The binder covers a largely helical face of a bacterial toxin of the RelE/ParE family, from a type II toxin-antitoxin system. This face offers an acidic patch, a stretch of nonpolar and aromatic side chains, and a basic area that takes in the N-terminal strand.

Target sequence: MRLEFNRQAASDISQIMDYYEGVAGEQLADEFYSELQAYLRKAADSPQKYSIREHGLRQVQLEKFPYHFLFRIVDDNTVRILVVRHHSRRPSLGLHRR

The starting design, a 90-residue minibinder: SKESIKKRKLRKVKKVNNGEMDPFDAIDFIAGYLPMLQDPEYEKEILKELLEIAENEKLKEFLERVIAKLDDGDNFDYDDKKELFEEIKQ

The two are predicted to dock like this:
Amino acid sequence: MRLEFNRQAASDISQIMDYYEGVAGEQLADEFYSELQAYLRKAADSPQKYSIREHGLRQVQLEKFPYHFLFRIVDDNTVRILVVRHHSRRPSLGLHRR
Amino acid sequence: SKESIKKRKLRKVKKVNNGEMDPFDAIDFIAGYLPMLQDPEYEKEILKELLEIAENEKLKEFLERVIAKLDDGDNFDYDDKKELFEEIKQ
């Protein structure tokens, strides 16, 4: 399926990349990016395997990094990423994004 | 930020030129940002700067094809990325 990004979700990713590069360097930021891309691909390939949680959103957790993203199936061919956030952030963060 | 994203892409192209990075890893990195684009005209400017310095033929082919697609006013989505990546590997 197609991947679309809420504008704030694209910003979330950029900010996390800036954070890792700033504190640990390019290699760690690239590792986060690579794992995120792998899980984004999985969600786009098989979105129905992720059960719906609160507010009709589906959650995908990264393995090596303490982040997850929430997505919605918006039509027969499109998945939209609404938020990418650290596990310690408020559960309500990003739930109202469209 | 936009400038941070541009700087990362430039570094990948330079690493490929120096033999420090597989060109398909750089292509995959650059292509991963395309579905996230909020400003296609700005992205096209970045891609043209990358093309000016790129030395690897597969990387240049990728950059040229993406620029052409954006010039046509097309969106670049995940399926477009997958198709292009497979064509370049030939």

All structures and outcomes here come from prediction, and no affinity has been measured.

At the start, Arg8, Arg11, Lys12 and Lys15 on the binder's first helix form salt bridges with the target's Asp18, Glu21, Glu26 and Asp30. The second helix and the following loop cover the target's Phe5, Ile13 and Tyr33, while binder Asp77 and Tyr78 reach the target's Arg2 and Arg41. Both chains have a Tyr33. Each round is made from the running best and compared with it.

## Round 1: Gly32

With Gly32 to Ala, in the binder's second helix, the design is expected to be a weaker binder. Glycine only grazes target Tyr33 and Gln37, whereas alanine rests against both and makes a backbone hydrogen bond to that tyrosine. However, binder Phe29 loses its own bond to the tyrosine, and packing on target Arg7 and Arg2 is lost. Even a methyl group may crowd this spot.

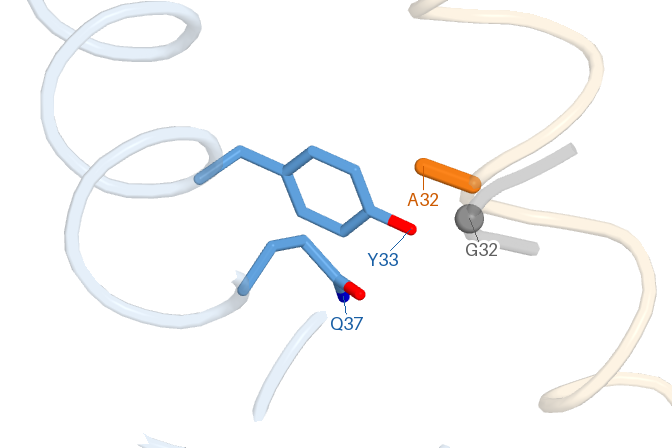
Gly32 to Ala near target Tyr33 and Gln37, with the old side chain in gray, the new one in orange and target residues in blue. Throughout, dashed lines are the polar contacts of just the one model drawn; the text follows the consensus of the predictions, so the two can differ.

## Round 2: Ile5 and Lys12

Ile5 to Arg and Lys12 to Tyr, both in the first helix, make the design less likely to bind, by the model. Either residue at position 5 just brushes target Ser14. Lys12 pairs with target Glu26 and Asp30, while tyrosine only packs against and hydrogen bonds to Asp30. New salt bridges appear elsewhere but apparently do not compensate, though the two replacements cannot be judged separately.

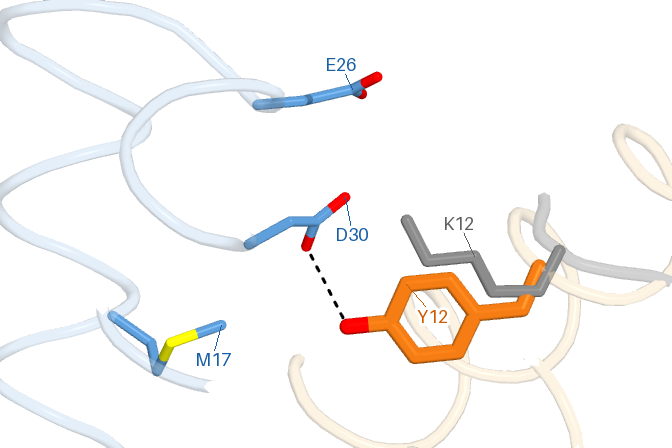
Lys12 to Tyr, with target Met17, Glu26 and Asp30.

## Round 3: Arg11 and Lys15

Changing the binder's Arg11 to Met and Lys15 to Ser is expected to give a much weaker binder. Both original residues form salt bridges with target Glu26, and Arg11 also reaches Glu21. The variant cannot be placed reliably on the target, plausibly because neutral side chains leave those acids short of partners.

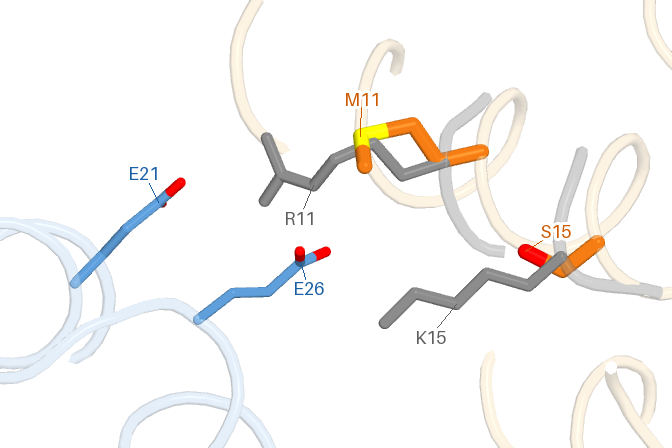
Arg11 to Met and Lys15 to Ser, with target Glu21 and Glu26.

## Round 4: Arg11 and Gln38

Arg11 to Ala in the first helix, with Gln38 to Asp in the loop, lowers the modelled likelihood of binding. Aspartate turns the glutamine's packing against target Arg7 into a salt bridge. Alanine, however, gives up the bridges to target Glu21 and Glu26, which probably outweighs that gain.

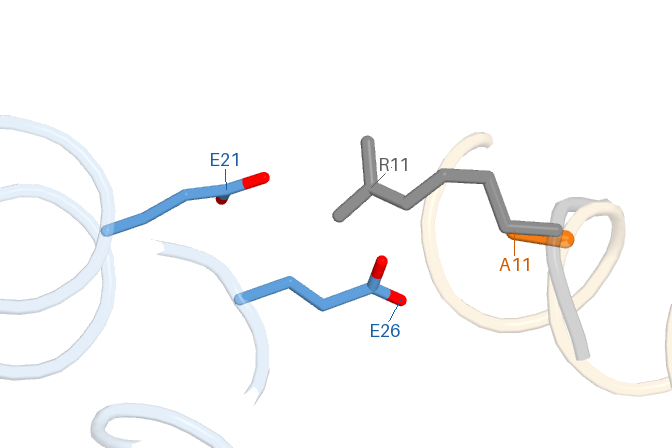
Arg11 to Ala beside target Glu21 and Glu26.

## Round 5: Gly32

Taking the binder's Gly32 to Ile makes binding far less likely, by the model. Glycine lies just against target Tyr33 and Gln37, and the isoleucine variant yields no dependable complex. Together with the alanine result, this suggests that the larger the side chain here, the harder it is for the helices to approach.

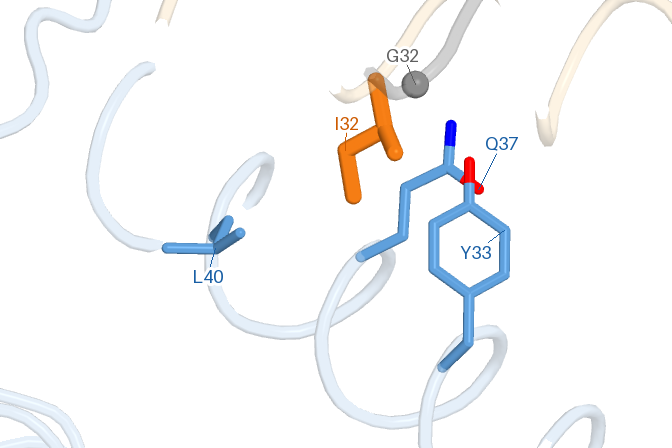
Gly32 to Ile, with target Tyr33, Gln37 and Leu40.

## Round 6: Tyr33

The loop replacement Tyr33 to Gln is expected to weaken the binder. Glutamine keeps the packing and backbone hydrogen bond with the target's Tyr33 and adds another hydrogen bond, while binder Arg8 loses its bond to the backbone of target Met17. A broad aromatic ring may suit this partly nonpolar surface better than a flexible amide.

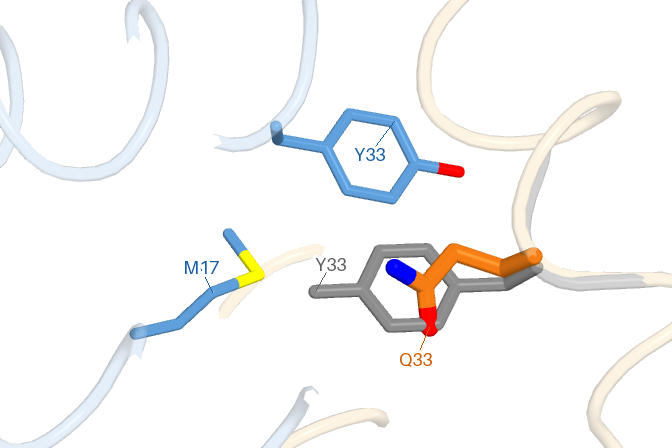
Binder Tyr33 to Gln, with the target's Met17 and Tyr33.

## Round 7: Asp77

Asp77 to Ser, just before the binder's fifth helix, leaves predicted binding about the same and is not carried forward. The salt bridge and packing with target Arg2 disappear, and binder Tyr78 gains a hydrogen bond to target Gln37. Either the bridge contributes little or the new bond offsets its loss.

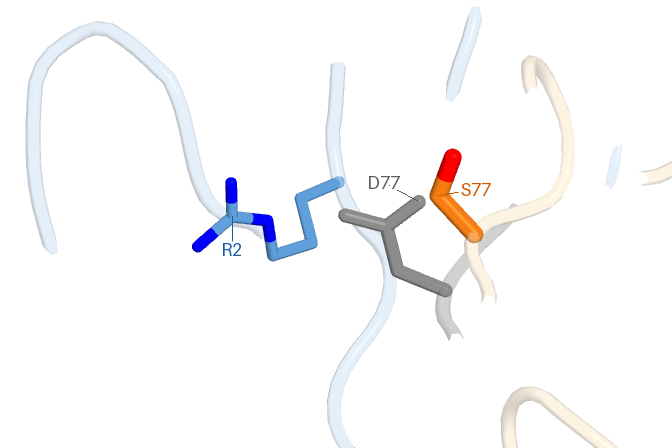
Asp77 to Ser beside target Arg2.

## Round 8: Arg8 and Asp28

With Arg8 to Val in the first helix and Asp28 to Phe in the second, the model finds binding much less likely. Arg8 pairs with target Asp18 and Glu21, lies against Met17 and hydrogen bonds to its backbone, whereas Asp28 hardly meets target Tyr33. The variant's placement is uncertain. Losing the arginine is the likelier cause, but this round does not isolate it.

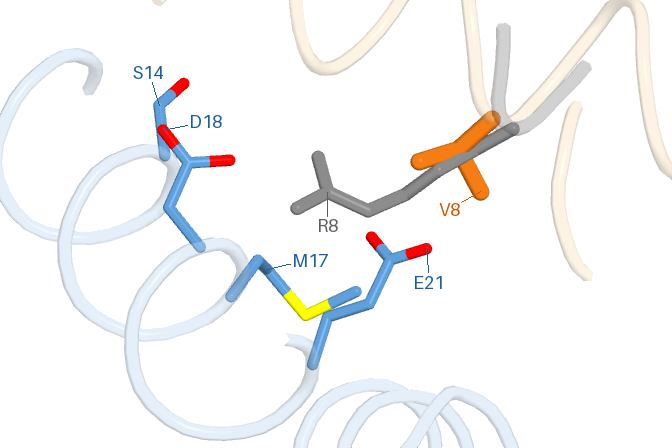
Arg8 to Val, with target Ser14, Met17, Asp18 and Glu21.

## Round 9: Gln38

Gln38 to Trp, in the loop, is expected to produce a weaker binder. The large ring keeps glutamine's contact with target Arg7 and extends to Ala10, and binder Phe29 picks up target Met17. These added contacts do not explain the decline.

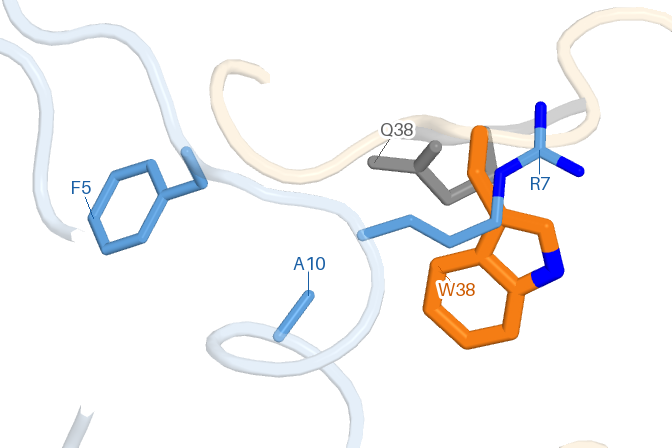
Gln38 to Trp near target Phe5, Arg7 and Ala10.

## Round 10: Arg8 and Lys12

Swapping the binder's Arg8 to Lys and Lys12 to Arg leaves it far less likely to bind, by the model. The original pair spans target Asp18, Glu21, Glu26 and Asp30, but the swapped pair gives no trustworthy arrangement. Since net charge is unchanged, shape probably matters too: lysine may be unable to reproduce the several hydrogen bonds of Arg8's flat guanidinium group.

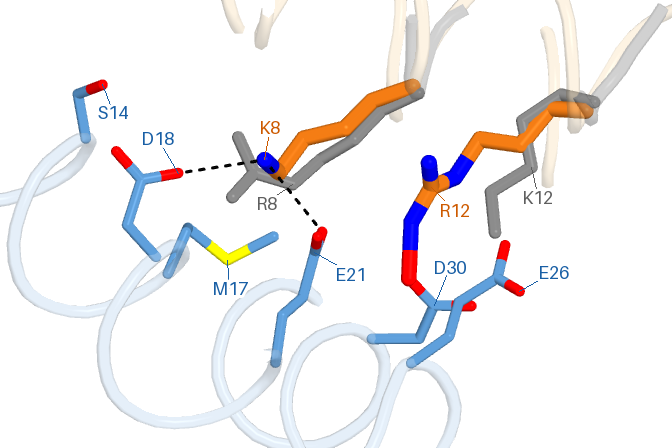
Arg8 to Lys and Lys12 to Arg, with target Met17, Asp18, Glu21, Glu26 and Asp30.

## Round 11: Met36

After Met36 to Ile in the loop, a weaker binder is expected. Like methionine, isoleucine sits on target Phe5 and Ile13, and it adds Ala10, but binder Gln38 comes away from target Arg7. A stiffer, branched side chain may fit this loop less comfortably.

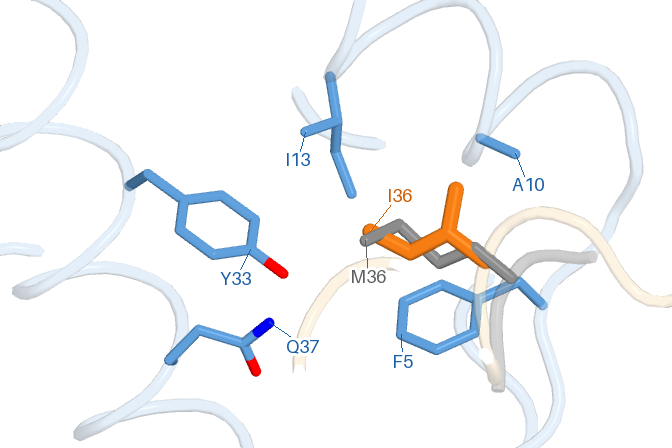
Met36 to Ile, with target residues including Phe5, Ala10 and Ile13.

## Round 12: Arg11 and Phe29

Combining Arg11 to His in the first helix with Phe29 to Val in the second is expected to make a far weaker binder. No reliable complex emerges. Short, mostly neutral histidine probably cannot maintain the bridges to target Glu21 and Glu26, and valine lacks the ring that rests on target Tyr33. Either loss could be responsible.

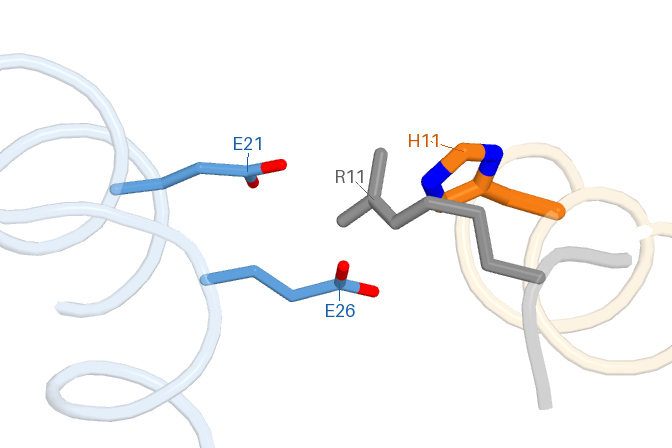
Arg11 to His beside target Glu21 and Glu26.

## Round 13: Lys12

On its own, the binder's Lys12 to His makes binding less likely, by the model. The salt bridges to target Glu26 and Asp30 give way to a hydrogen bond with Asp30. The binder shifts, forming other bridges but losing Arg8's bond to the backbone of target Met17. As with tyrosine, a ring seems a poor substitute for lysine's flexible, charged arm.

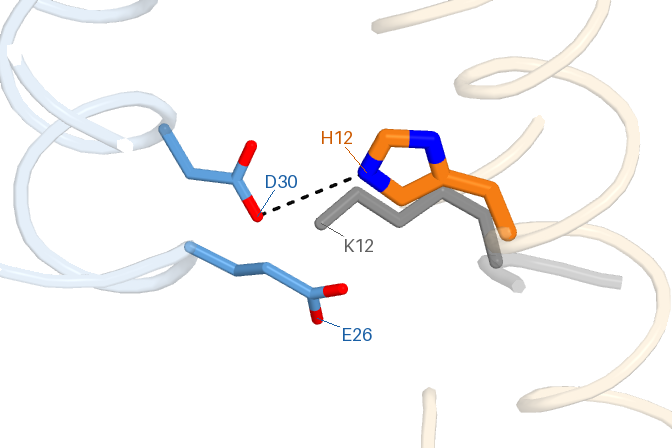
Lys12 to His, with target Glu26 and Asp30.

## Round 14: Asp79

With Asp79 to Glu, in the fifth helix, the design is expected to be a stronger binder, and it becomes the running best. Neither residue holds a consistent contact with the target in this comparison, so the contacts offer no explanation. Glutamate's extra length may bring its charge closer to the target's basic area.

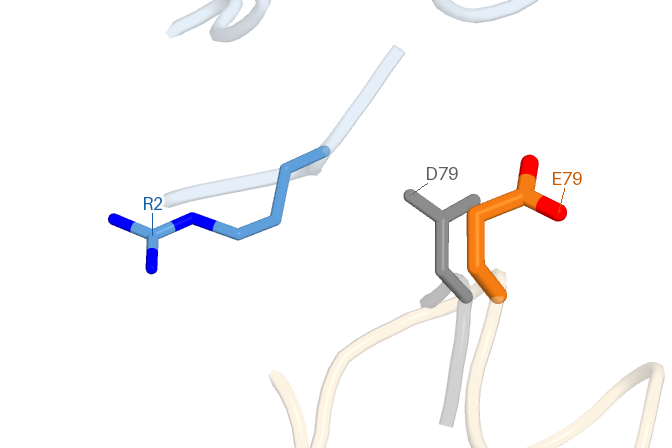
Asp79 to Glu, with target Arg2.

## Round 15: Tyr33 and Gln38

Adding the loop replacements Tyr33 to Gln and Gln38 to Leu to the Glu79 design makes it much less likely to bind, by the model. Gln33 retains the packing and backbone bond with target Tyr33, and Leu38 still meets target Arg7, so the contacts do not account for so large a drop. Round 6 suggests that losing the aromatic ring contributes.

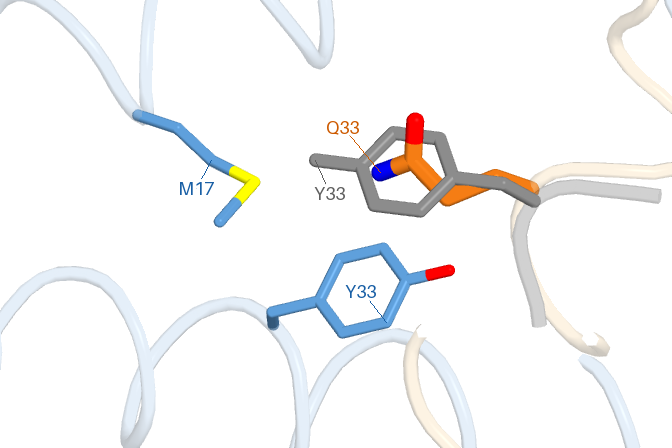
Binder Tyr33 to Gln near the target's Met17 and Tyr33.

## Round 16: Gln38 and Leu47

Gln38 to Leu in the loop, with Leu47 to Ala in the third helix, is expected to give a stronger binder, and both are carried forward. Leu38 gives up glutamine's contact with target Arg7, and position 47 has no lasting target contact before or after. The binder shifts so that its Tyr33 reaches target Met17 and its Leu34 meets target Ala10, while its Met36 leaves target Ile13. Binder Gly32 takes over Phe29's backbone bond to target Tyr33. The benefit may come from this reseating, and neither replacement can be credited alone.

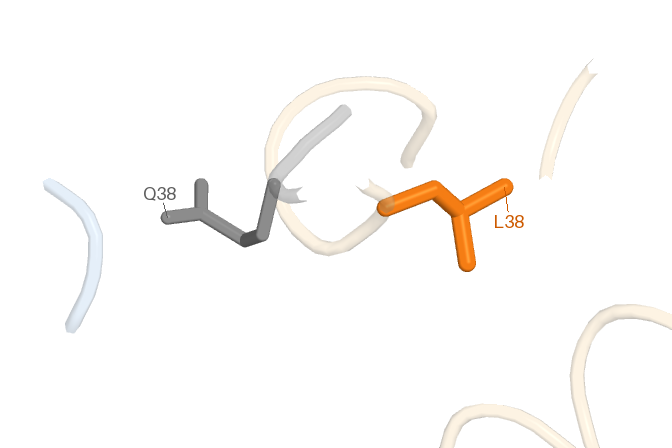
Gln38 to Leu, with the old binder laid onto the new pose and no target residue near enough to draw.

## The overall best

The best design carries Gln38 to Leu, Leu47 to Ala and Asp79 to Glu. It is expected to be a much stronger binder than the start, and its interface is confidently predicted.

Its sequence: SKESIKKRKLRKVKKVNNGEMDPFDAIDFIAGYLPMLLDPEYEKEIAKELLEIAENEKLKEFLERVIAKLDDGDNFDYEDKKELFEEIKQ

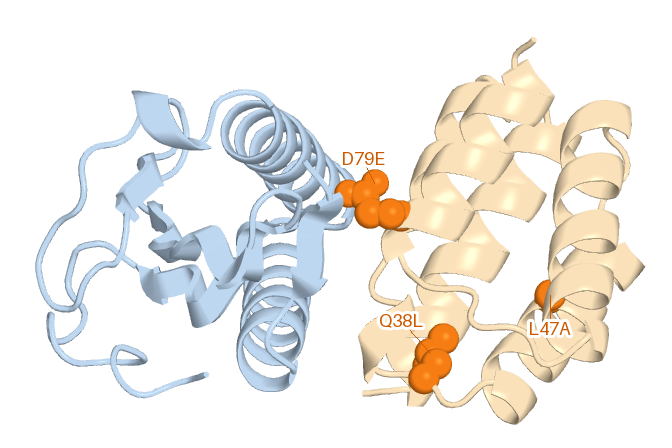
The final complex, with the target in pale blue, the binder in pale orange and side chains that differ from the start as orange spheres.

Against the target's acidic patch, the predictions favor long, positive side chains: binder Arg8, Arg11, Lys12 and Lys15. Every round that alters this set fares worse, even with charge preserved, although only Lys12 is tested alone.

In the middle, they favor glycine at binder position 32, with aromatic Phe29 and Tyr33 against the target's Tyr33. The binder's nonpolar Leu34, Met36 and Leu37 together cover target Phe5, Ala10 and Ile13.

At the basic area, they favor acidic side chains. In the final model, binder Glu79 pairs with target Arg41 and hydrogen bonds to the backbone of target Leu3, while binder Tyr78 lies on target Leu3 and Phe5. Binder Asp77, Asp80 and Glu83 pair with target Arg2, though Asp77 appears dispensable in the starting design.

The predictions argue against neutralizing or reshuffling the first helix's contact charges, adding bulk at position 32, or trading binder Tyr33 for glutamine or Met36 for isoleucine, even where a replacement adds contacts.